The starting design is a 120-residue nanobody directed at the putative prophage superinfection exclusion protein B of Escherichia coli.

Target: MTERIEVFAAQKRKSKEEKYVQDLFDSLTLGERAYLAFAVAANNQLQTEKGAHESISLLKKGLLVRRPPAVGYPDTDRFVIPESYRHECYIRFAGKADSLMDELIAQDKHGKNK

Starting nanobody: QVQLQESGGGLVQPGGSLRLSCAASGLNFRLYNASWYRQAPGKERELVATTYAVSGKTQYADSVKGRFTISRDNAKNTVSLQMNSLKPEDTAVYYCNLWNYIDDELQSYWGQGTQVTVSS

This is the structural model for those sequences.
């Protein structure tokens, strides 16, 4: 009896976690997806200007974590994809950096950037 | 074999224009931030302009703002520096630099430099 309750509670917790992850990734803008795709292409790392909008948004979503900037480039921000999301990011974004940036540029030509 | 080749330098009168180009091979160019540096004789190398790979944002040294424009063409693996309203103090060797943090390692590559001379 107690063992079945514990198994049921664990299964319910797993399903809720899966929904949370799906909702998180469904929330991503085109720019956020492009940033993650670039990070995946650089083995889960991203370095760009301080305060880049998509970087700050992804930081707030827990999909990026800060690291010290590289030696020689102190006026930049560096991030990594946290280990817990690297597999999901790889599945979704591996090989997508060029196509997502091309889509972003196409939106910008029409005065829209998402 | 990463190779960076600058071109477009030369002699120009004050107020003139030059366009520098840096052609890259042997790397995934789109992943690299690109910068132009310059070094005049007896001076330290200084940052002139940067364009960031993922954001596309550009940044400039105060001394060149409004006169210089950095741009990149990912299809041609090139980064360029349009230099307008040139002054004698812009005289220097100009270097392109491609850089990013990849595989837990900073990757930073430099061209050989191209001379820009502005003289009246």
């Amino acid at each position: 009896m107690t063992e079945r309750i514990e198994v049921f509670a664990a299964q319910k917790r797993k399903s809720k976690e899966e929904k949370y992850v799906q909702d998180l990734f469904d929330s991503l803008t085109l720019g956020e997806r492009a940033y993650l795709a670039f990070a995946v292409a650089a083995n889960n790392q991203l370095q760009t200007e301080k305060g880049a909008h998509e970087s700050i948004s992804l930081l707030k979503k827990g999909l990026l974590v800060r690291r010290p900037p590289a030696v020689g480039y102190p006026d930049t921000d560096r991030f990594v994809i946290p280990e817990s999301y690297r597999h999901e990011c790889y599945i979704r974004f591996a090989g997508k950096a060029d196509s997502l940036m091309d889509e972003l540029i196409a939106q910008d030509k029409h005065g829209k950037n998402k | 074999q990463v190779q960076l080749q600058e071109s477009g330098g030369g002699l120009v009168q004050p107020g003139g224009s030059l366009r520098l180009s840096c052609a890259a091979s042997g790397l995934n160019f789109r992943l690299y931030n690109a910068s132009w540096y310059r070094q005049a004789p007896g001076k330290e190398r200084e940052l002139v302009a940067t364009t960031y790979a993922v954001s596309g944002k550009t940044q400039y040294a105060d001394s060149v703002k409004g006169r210089f424009t950095i741009s990149r063409d990912n299809a041609k693996n090139t980064v360029s520096l349009q230099m307008n309203s040139l002054k004698p103090e812009d005289t220097a060797v100009y270097y392109c630099n491609l850089w990013n943090y990849i595989d837990d390692e900073l990757q930073s590559y430099w061209g050989q430099g191209t001379q820009v001379t502005v003289s009246s």

All structures and binding outcomes here are computed, not measured. Numbering runs sequentially along each chain, without an antibody scheme.

In CDR1, R30 forms salt bridges with target D98 and D102, L31 rests on target F38 and A41, and N33 hydrogen-bonds to the backbone of target Q47. In CDR2, Y52, V54, S55 and K57 cover target Y35, F38, L46, T48, E49 and T76. CDR3 stretches from target A42 and N43, across the strand bearing Q45 and Q47, to the loop holding A70 and Y73.

Each round makes replacements in the template, the best nanobody so far, and is compared with it.

Round 1. What does D104→N in CDR3 do?

Result: The prediction is essentially unchanged, so the template stays. Both side chains hydrogen-bond to target Q45, a bond that needs no charge.

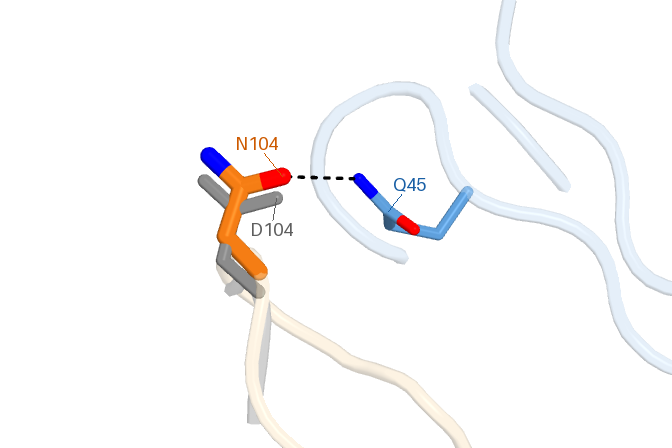
D104→N beside target Q45, with the old side chain gray, the new one orange and target residues blue. The close-ups each come from a single predicted structure, whose polar contacts are dashed; some don't hold up in repeat predictions, and the text doesn't count them.

Round 2. How does Y101→S in CDR3 fare?

Result: It outperforms the template in silico and takes its place. Tyrosine lay against target Q45, A70 and R78, whereas serine hydrogen-bonds to target Q47. Binder D104 gains a salt bridge with R78, perhaps because removing the ring makes room.

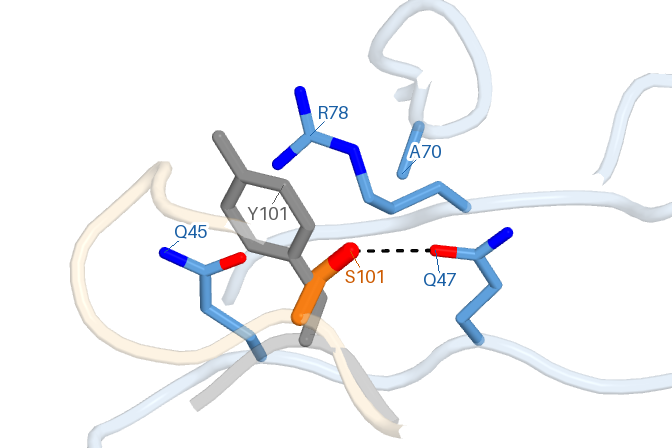
Y101→S with target Q45, Q47, A70 and R78.

Round 3. What follows from Y52→K in CDR2 with N100→S in CDR3?

Result: The pair is computed to be highly unfavorable and is dropped. Y52 covered target T48, E49 and T76, while N100 only grazed target F38, A42 and Q47. Neither new residue keeps a steady contact, and the nanobody docks differently. This round cannot separate their effects.

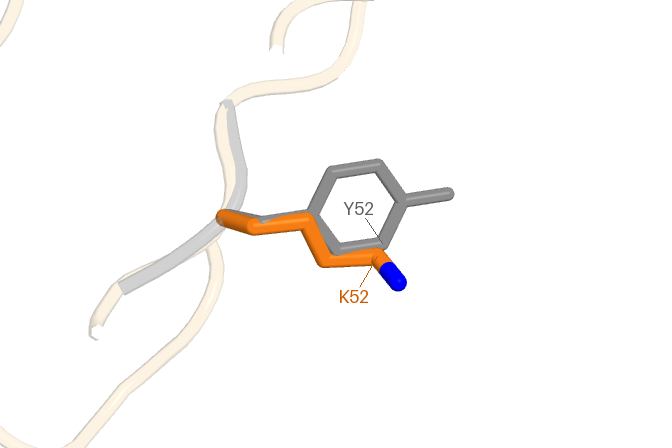
Y52→K, with the old binder laid onto the new pose and no target residue close enough to draw.

Round 4. What about S101→P with I102→T in CDR3?

Result: This variant is expected to be a stronger binder and becomes the template. Proline trades serine's hydrogen bond for packing on target Q45 and Q47. Isoleucine only brushed target A42, N43 and Q45, and threonine has no steady partner. Binder S55 gains a hydrogen bond to target T48, while binder D103 and D104 lose their links to target N43 and R78, respectively. A stiffer loop or less exposed hydrophobic surface might help, but neither replacement is tested alone.

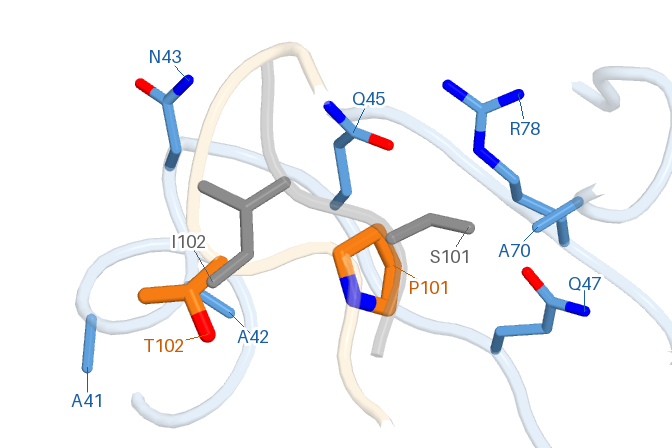
S101→P and I102→T near target A42, N43, Q45 and Q47.

Round 5. Does D103→N in CDR3 matter?

Result: It performs about equally in silico, and the template stands. Either residue only skims target N43 and Q45, which may explain the tolerance. Binder P101 loses its packing on Q45 at no evident cost.

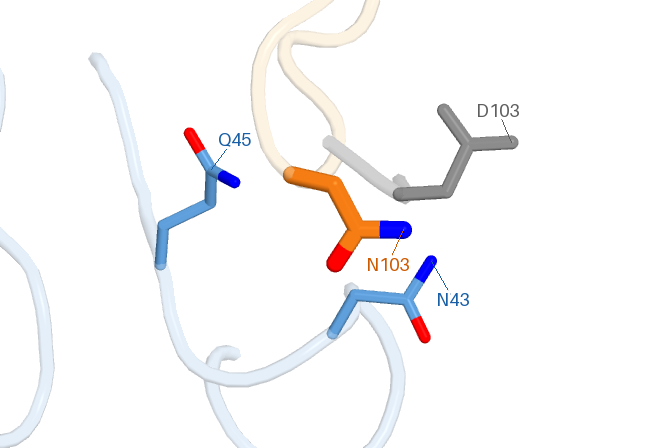
D103→N with target N43 and Q45.

Round 6. What happens with S55→G in CDR2?

Result: The nanobody is much less likely to bind, by the model, so serine stays. Its hydrogen bonds to target T48 and E49 vanish, and glycine merely brushes target Y35 and M101. Binder V54 shifts from target T48 toward L46 and M101, and two CDR3 packing contacts go. The hydroxyl appears to hold CDR2 in position.

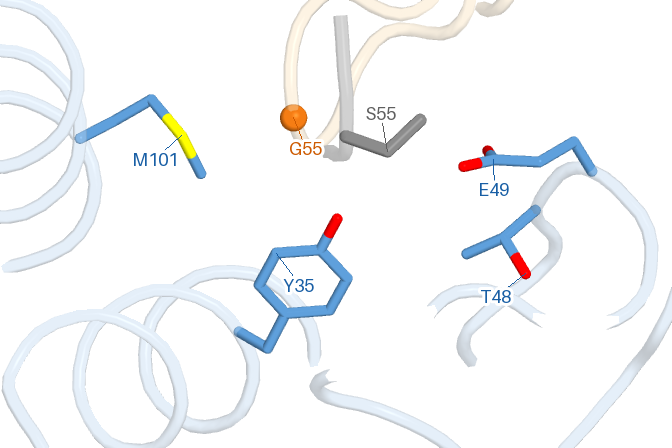
S55→G with target Y35, T48, E49 and M101.

Round 7. How do V54→P and K57→F fare together in CDR2?

Result: They underperform badly in silico and are discarded. Proline keeps valine's contacts with target Y35 and F38 but exchanges T48 for M101. Phenylalanine lies against target E49 as lysine did, without the complementary charge. Binder S55 loses its bond to T48. Altered loop shape, lost charge or both could be responsible.

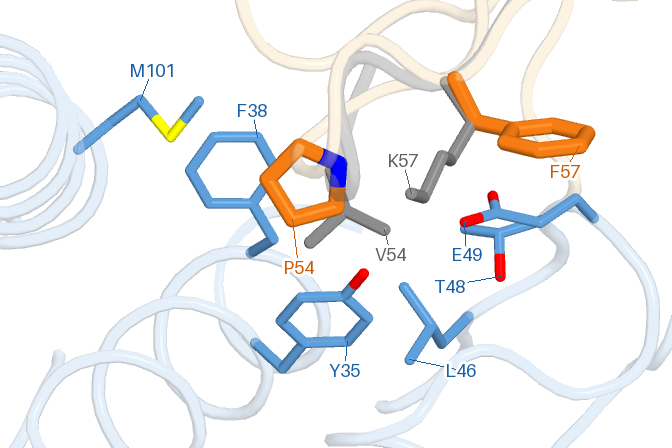
V54→P and K57→F with target Y35, F38, T48, E49 and M101.

Round 8. What does Y52→K do on its own?

Result: A far weaker binder is expected, and tyrosine is retained. The model finds no reliable placement for this variant. A flexible lysine probably cannot replace the broad ring covering target T48, E49 and T76, even with acidic E49 nearby.

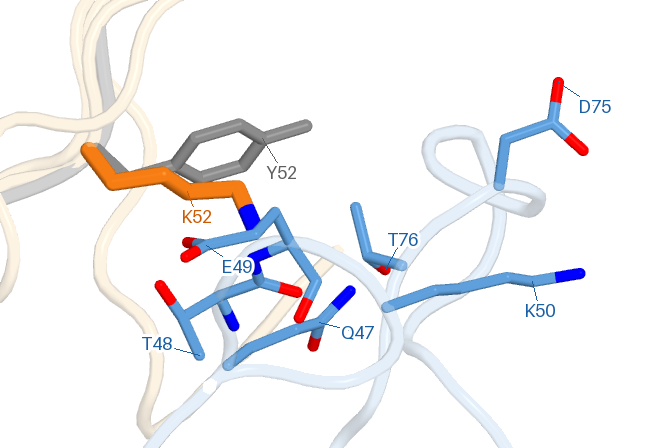
Y52→K, with the variant laid onto the earlier design's pose near target T48, E49 and T76.

Round 9. What comes of L31→W in CDR1 with V54→I in CDR2?

Result: The combination is computed to be strongly unfavorable and is set aside. Tryptophan keeps leucine's contact with target F38 but leaves A41 for A97 and D98. Isoleucine adds target M101 to valine's partners, and binder S55 loses its bond to target T48. Two larger side chains may crowd the surface around F38.

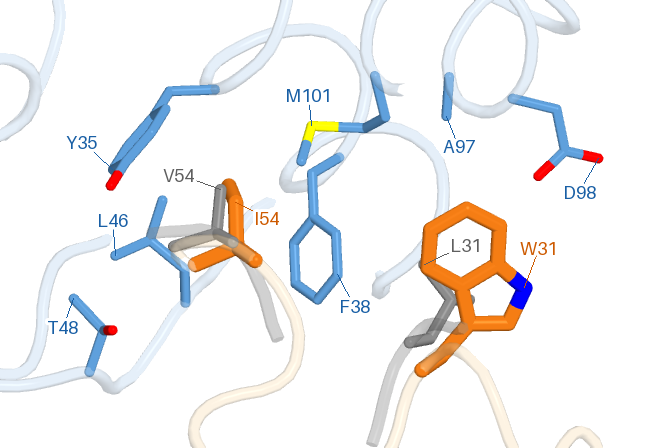
L31→W and V54→I with target Y35, F38, T48, A97, D98 and M101.

Round 10. How does CDR3 respond to W99→A with D103→N?

Result: Binding is much less likely, by the model, and the template stays. Tryptophan spanned target Q47 and Y73, but alanine reaches only Y73. N103 makes backbone hydrogen bonds with target Q45 and R78, while binder S55 loses its bond to target T48. Since D103→N alone was neutral, the missing indole ring is the likely cause.

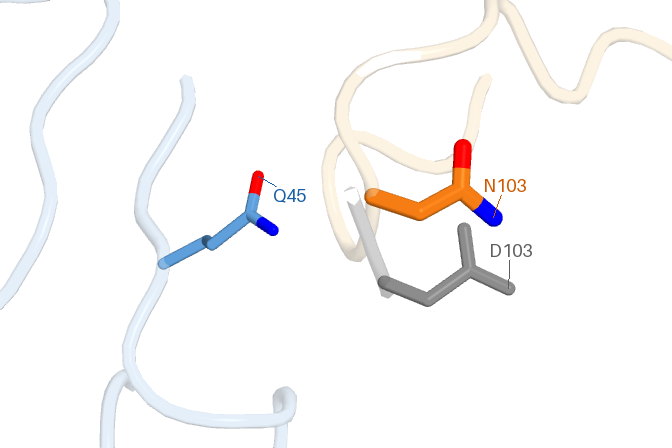
D103→N near target Q45, with the old binder laid onto the new pose.

Round 11. What is the effect of R30→K in CDR1 with V54→I in CDR2?

Result: The pair underperforms in silico and is not kept. Arginine packs on target D98 and forms a salt bridge with target D102, whereas the shorter lysine pairs with D98 instead. Isoleucine again adds target M101. Arginine's reach may matter, though either replacement could carry the cost.

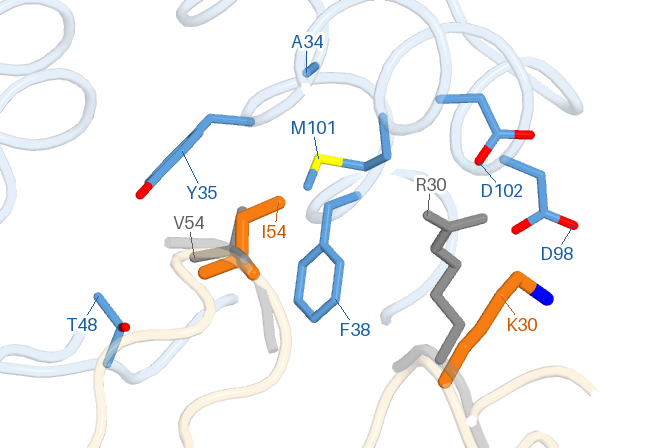
R30→K and V54→I with target Y35, F38, T48, D98, M101 and D102.

Round 12. Where does W99→L in CDR3 lead?

Result: It is expected to bind far more weakly, so tryptophan remains. Leucine still meets target Q47 and Y73 and adds A70, and binder P101 and T102 settle against target A42. However, binder V54 and S55 both lose target T48. The large ring may set how the whole nanobody sits.

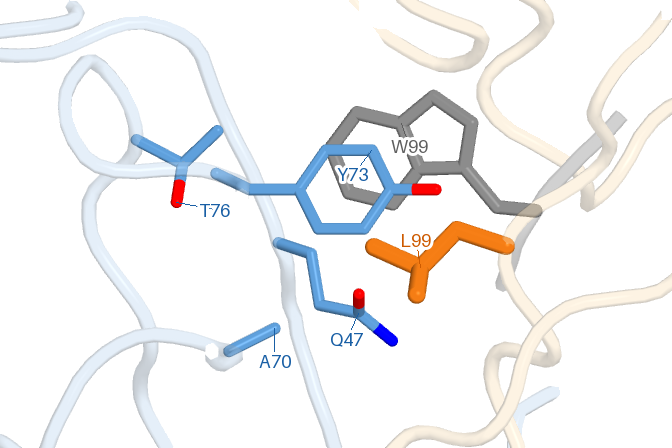
W99→L with target Q47, A70, Y73 and T76.

Round 13. What does L106→Y in CDR3 change?

Result: It is computed to be roughly neutral, leaving the template as it is. Leucine packs on target A70 and Y73, and tyrosine only on A70. The contacts do not explain why losing Y73 here costs so little.

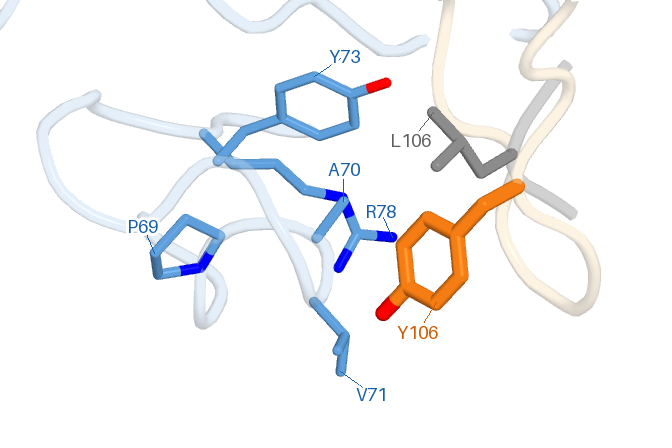
L106→Y with target A70, Y73 and their neighbors.

Round 14. How does W99→Y with T102→I in CDR3 compare?

Result: The model rates this variant less likely to bind, and it is dropped. Tyrosine preserves packing on target Q47 and Y73. Isoleucine, unlike threonine, grazes target A42, N43 and Q45, and binder D103 regains its bond to N43. The smaller ring or the restored isoleucine could account for the decline.

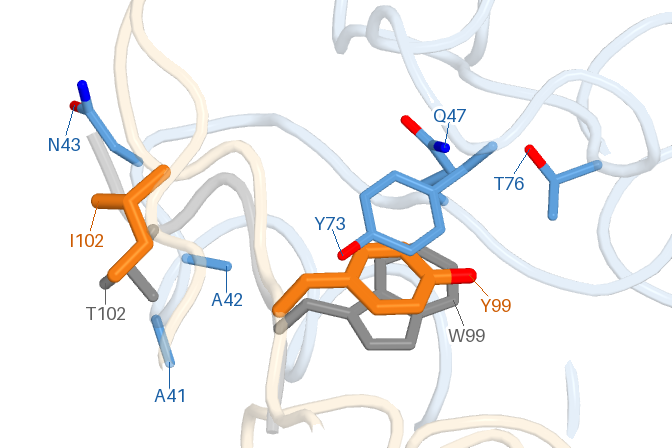
W99→Y and T102→I with target A42, N43, Q47 and Y73.

Round 15. What happens with S55→V in CDR2?

Result: It underperforms by a wide margin in silico and is discarded. Valine cannot make serine's hydrogen bonds to target T48 and E49, and packs on target Y35 and L104 instead. Binder N33 loses target Q47, and binder V54 loses T48. As with glycine, the missing hydroxyl is the likely reason.

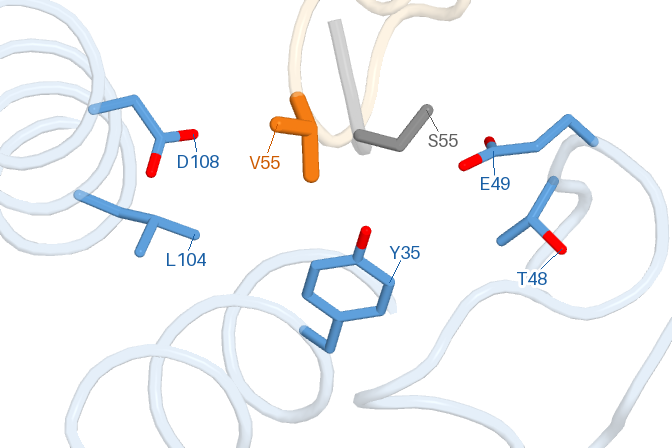
S55→V with target Y35, T48, E49 and L104.

Round 16. What does K57→E in CDR2 do?

Result: The replacement is computed to be very unfavorable, so lysine stays. Glutamate still touches target E49, but now two negative charges sit together. Repulsion plausibly explains why binder V54 and S55 also let go of neighboring target T48.

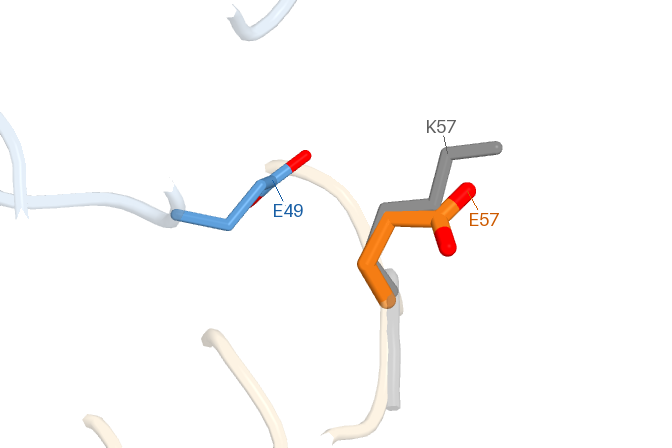
K57→E beside target E49.

Round 17. How do W99→F and S108→F in CDR3 fare?

Result: A much weaker binder is expected, and the template is unchanged. F99 keeps tryptophan's partners, target Q47 and Y73, while F108 swaps serine's hydrogen bond to Y73 for packing. Binder V54 and S55 lose target T48. The smaller ring, the lost bond or both may contribute.

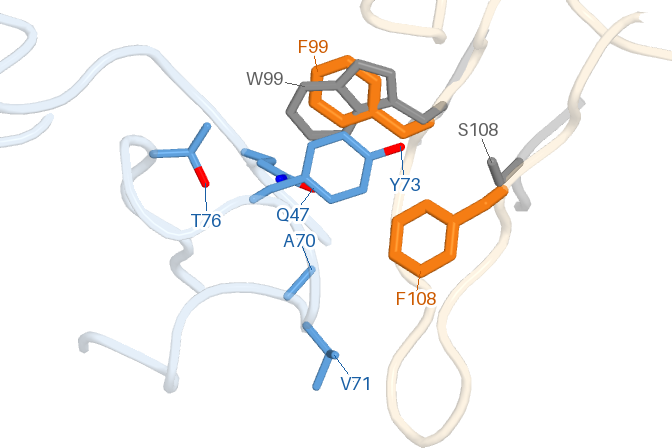
W99→F and S108→F with target Q47, A70, Y73 and their neighbors.

The best design comes from round 4 and differs from the start by Y101→P and I102→T. It far outperforms the starting nanobody in silico, with a confidently modelled interface.

Final nanobody: QVQLQESGGGLVQPGGSLRLSCAASGLNFRLYNASWYRQAPGKERELVATTYAVSGKTQYADSVKGRFTISRDNAKNTVSLQMNSLKPEDTAVYYCNLWNPTDDELQSYWGQGTQVTVSS

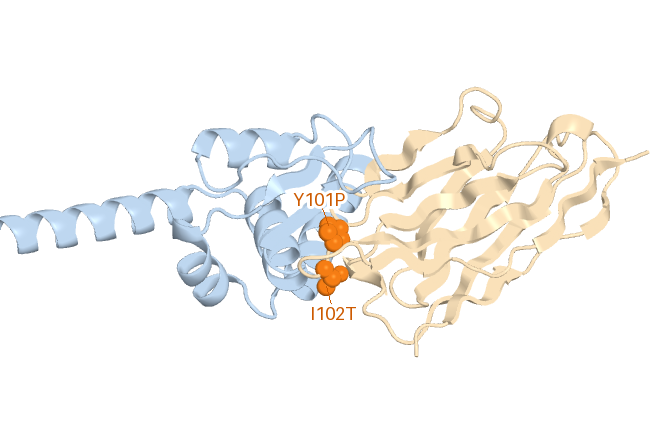
The whole final complex, with the target pale blue, the binder pale orange and side chains that differ from the start as orange spheres.

Against this target, the predictions favor a CDR2 seated on target T48 and E49: tyrosine at binder position 52, serine's small hydroxyl at 55 and a positive lysine at 57. They favor tryptophan at 99 across target Q47 and Y73, with binder N33 bonding to Q47 and binder N97 and S108 to Y73. A compact residue suits position 101, with proline alongside T102 the best combination tried.

Medium-sized hydrophobic L31 and V54 by target F38, and R30 by target D98 and D102, also look worth keeping, although they were only replaced in pairs. Binder positions 103, 104 and 106 tolerate the replacements tried.

The predictions argue against lysine at 52, losing the hydroxyl at 55, a negative charge at 57, a smaller side chain at 99, and enlarging 31 and 54 together. New contacts elsewhere do not appear to make up for loosening the hold on target T48.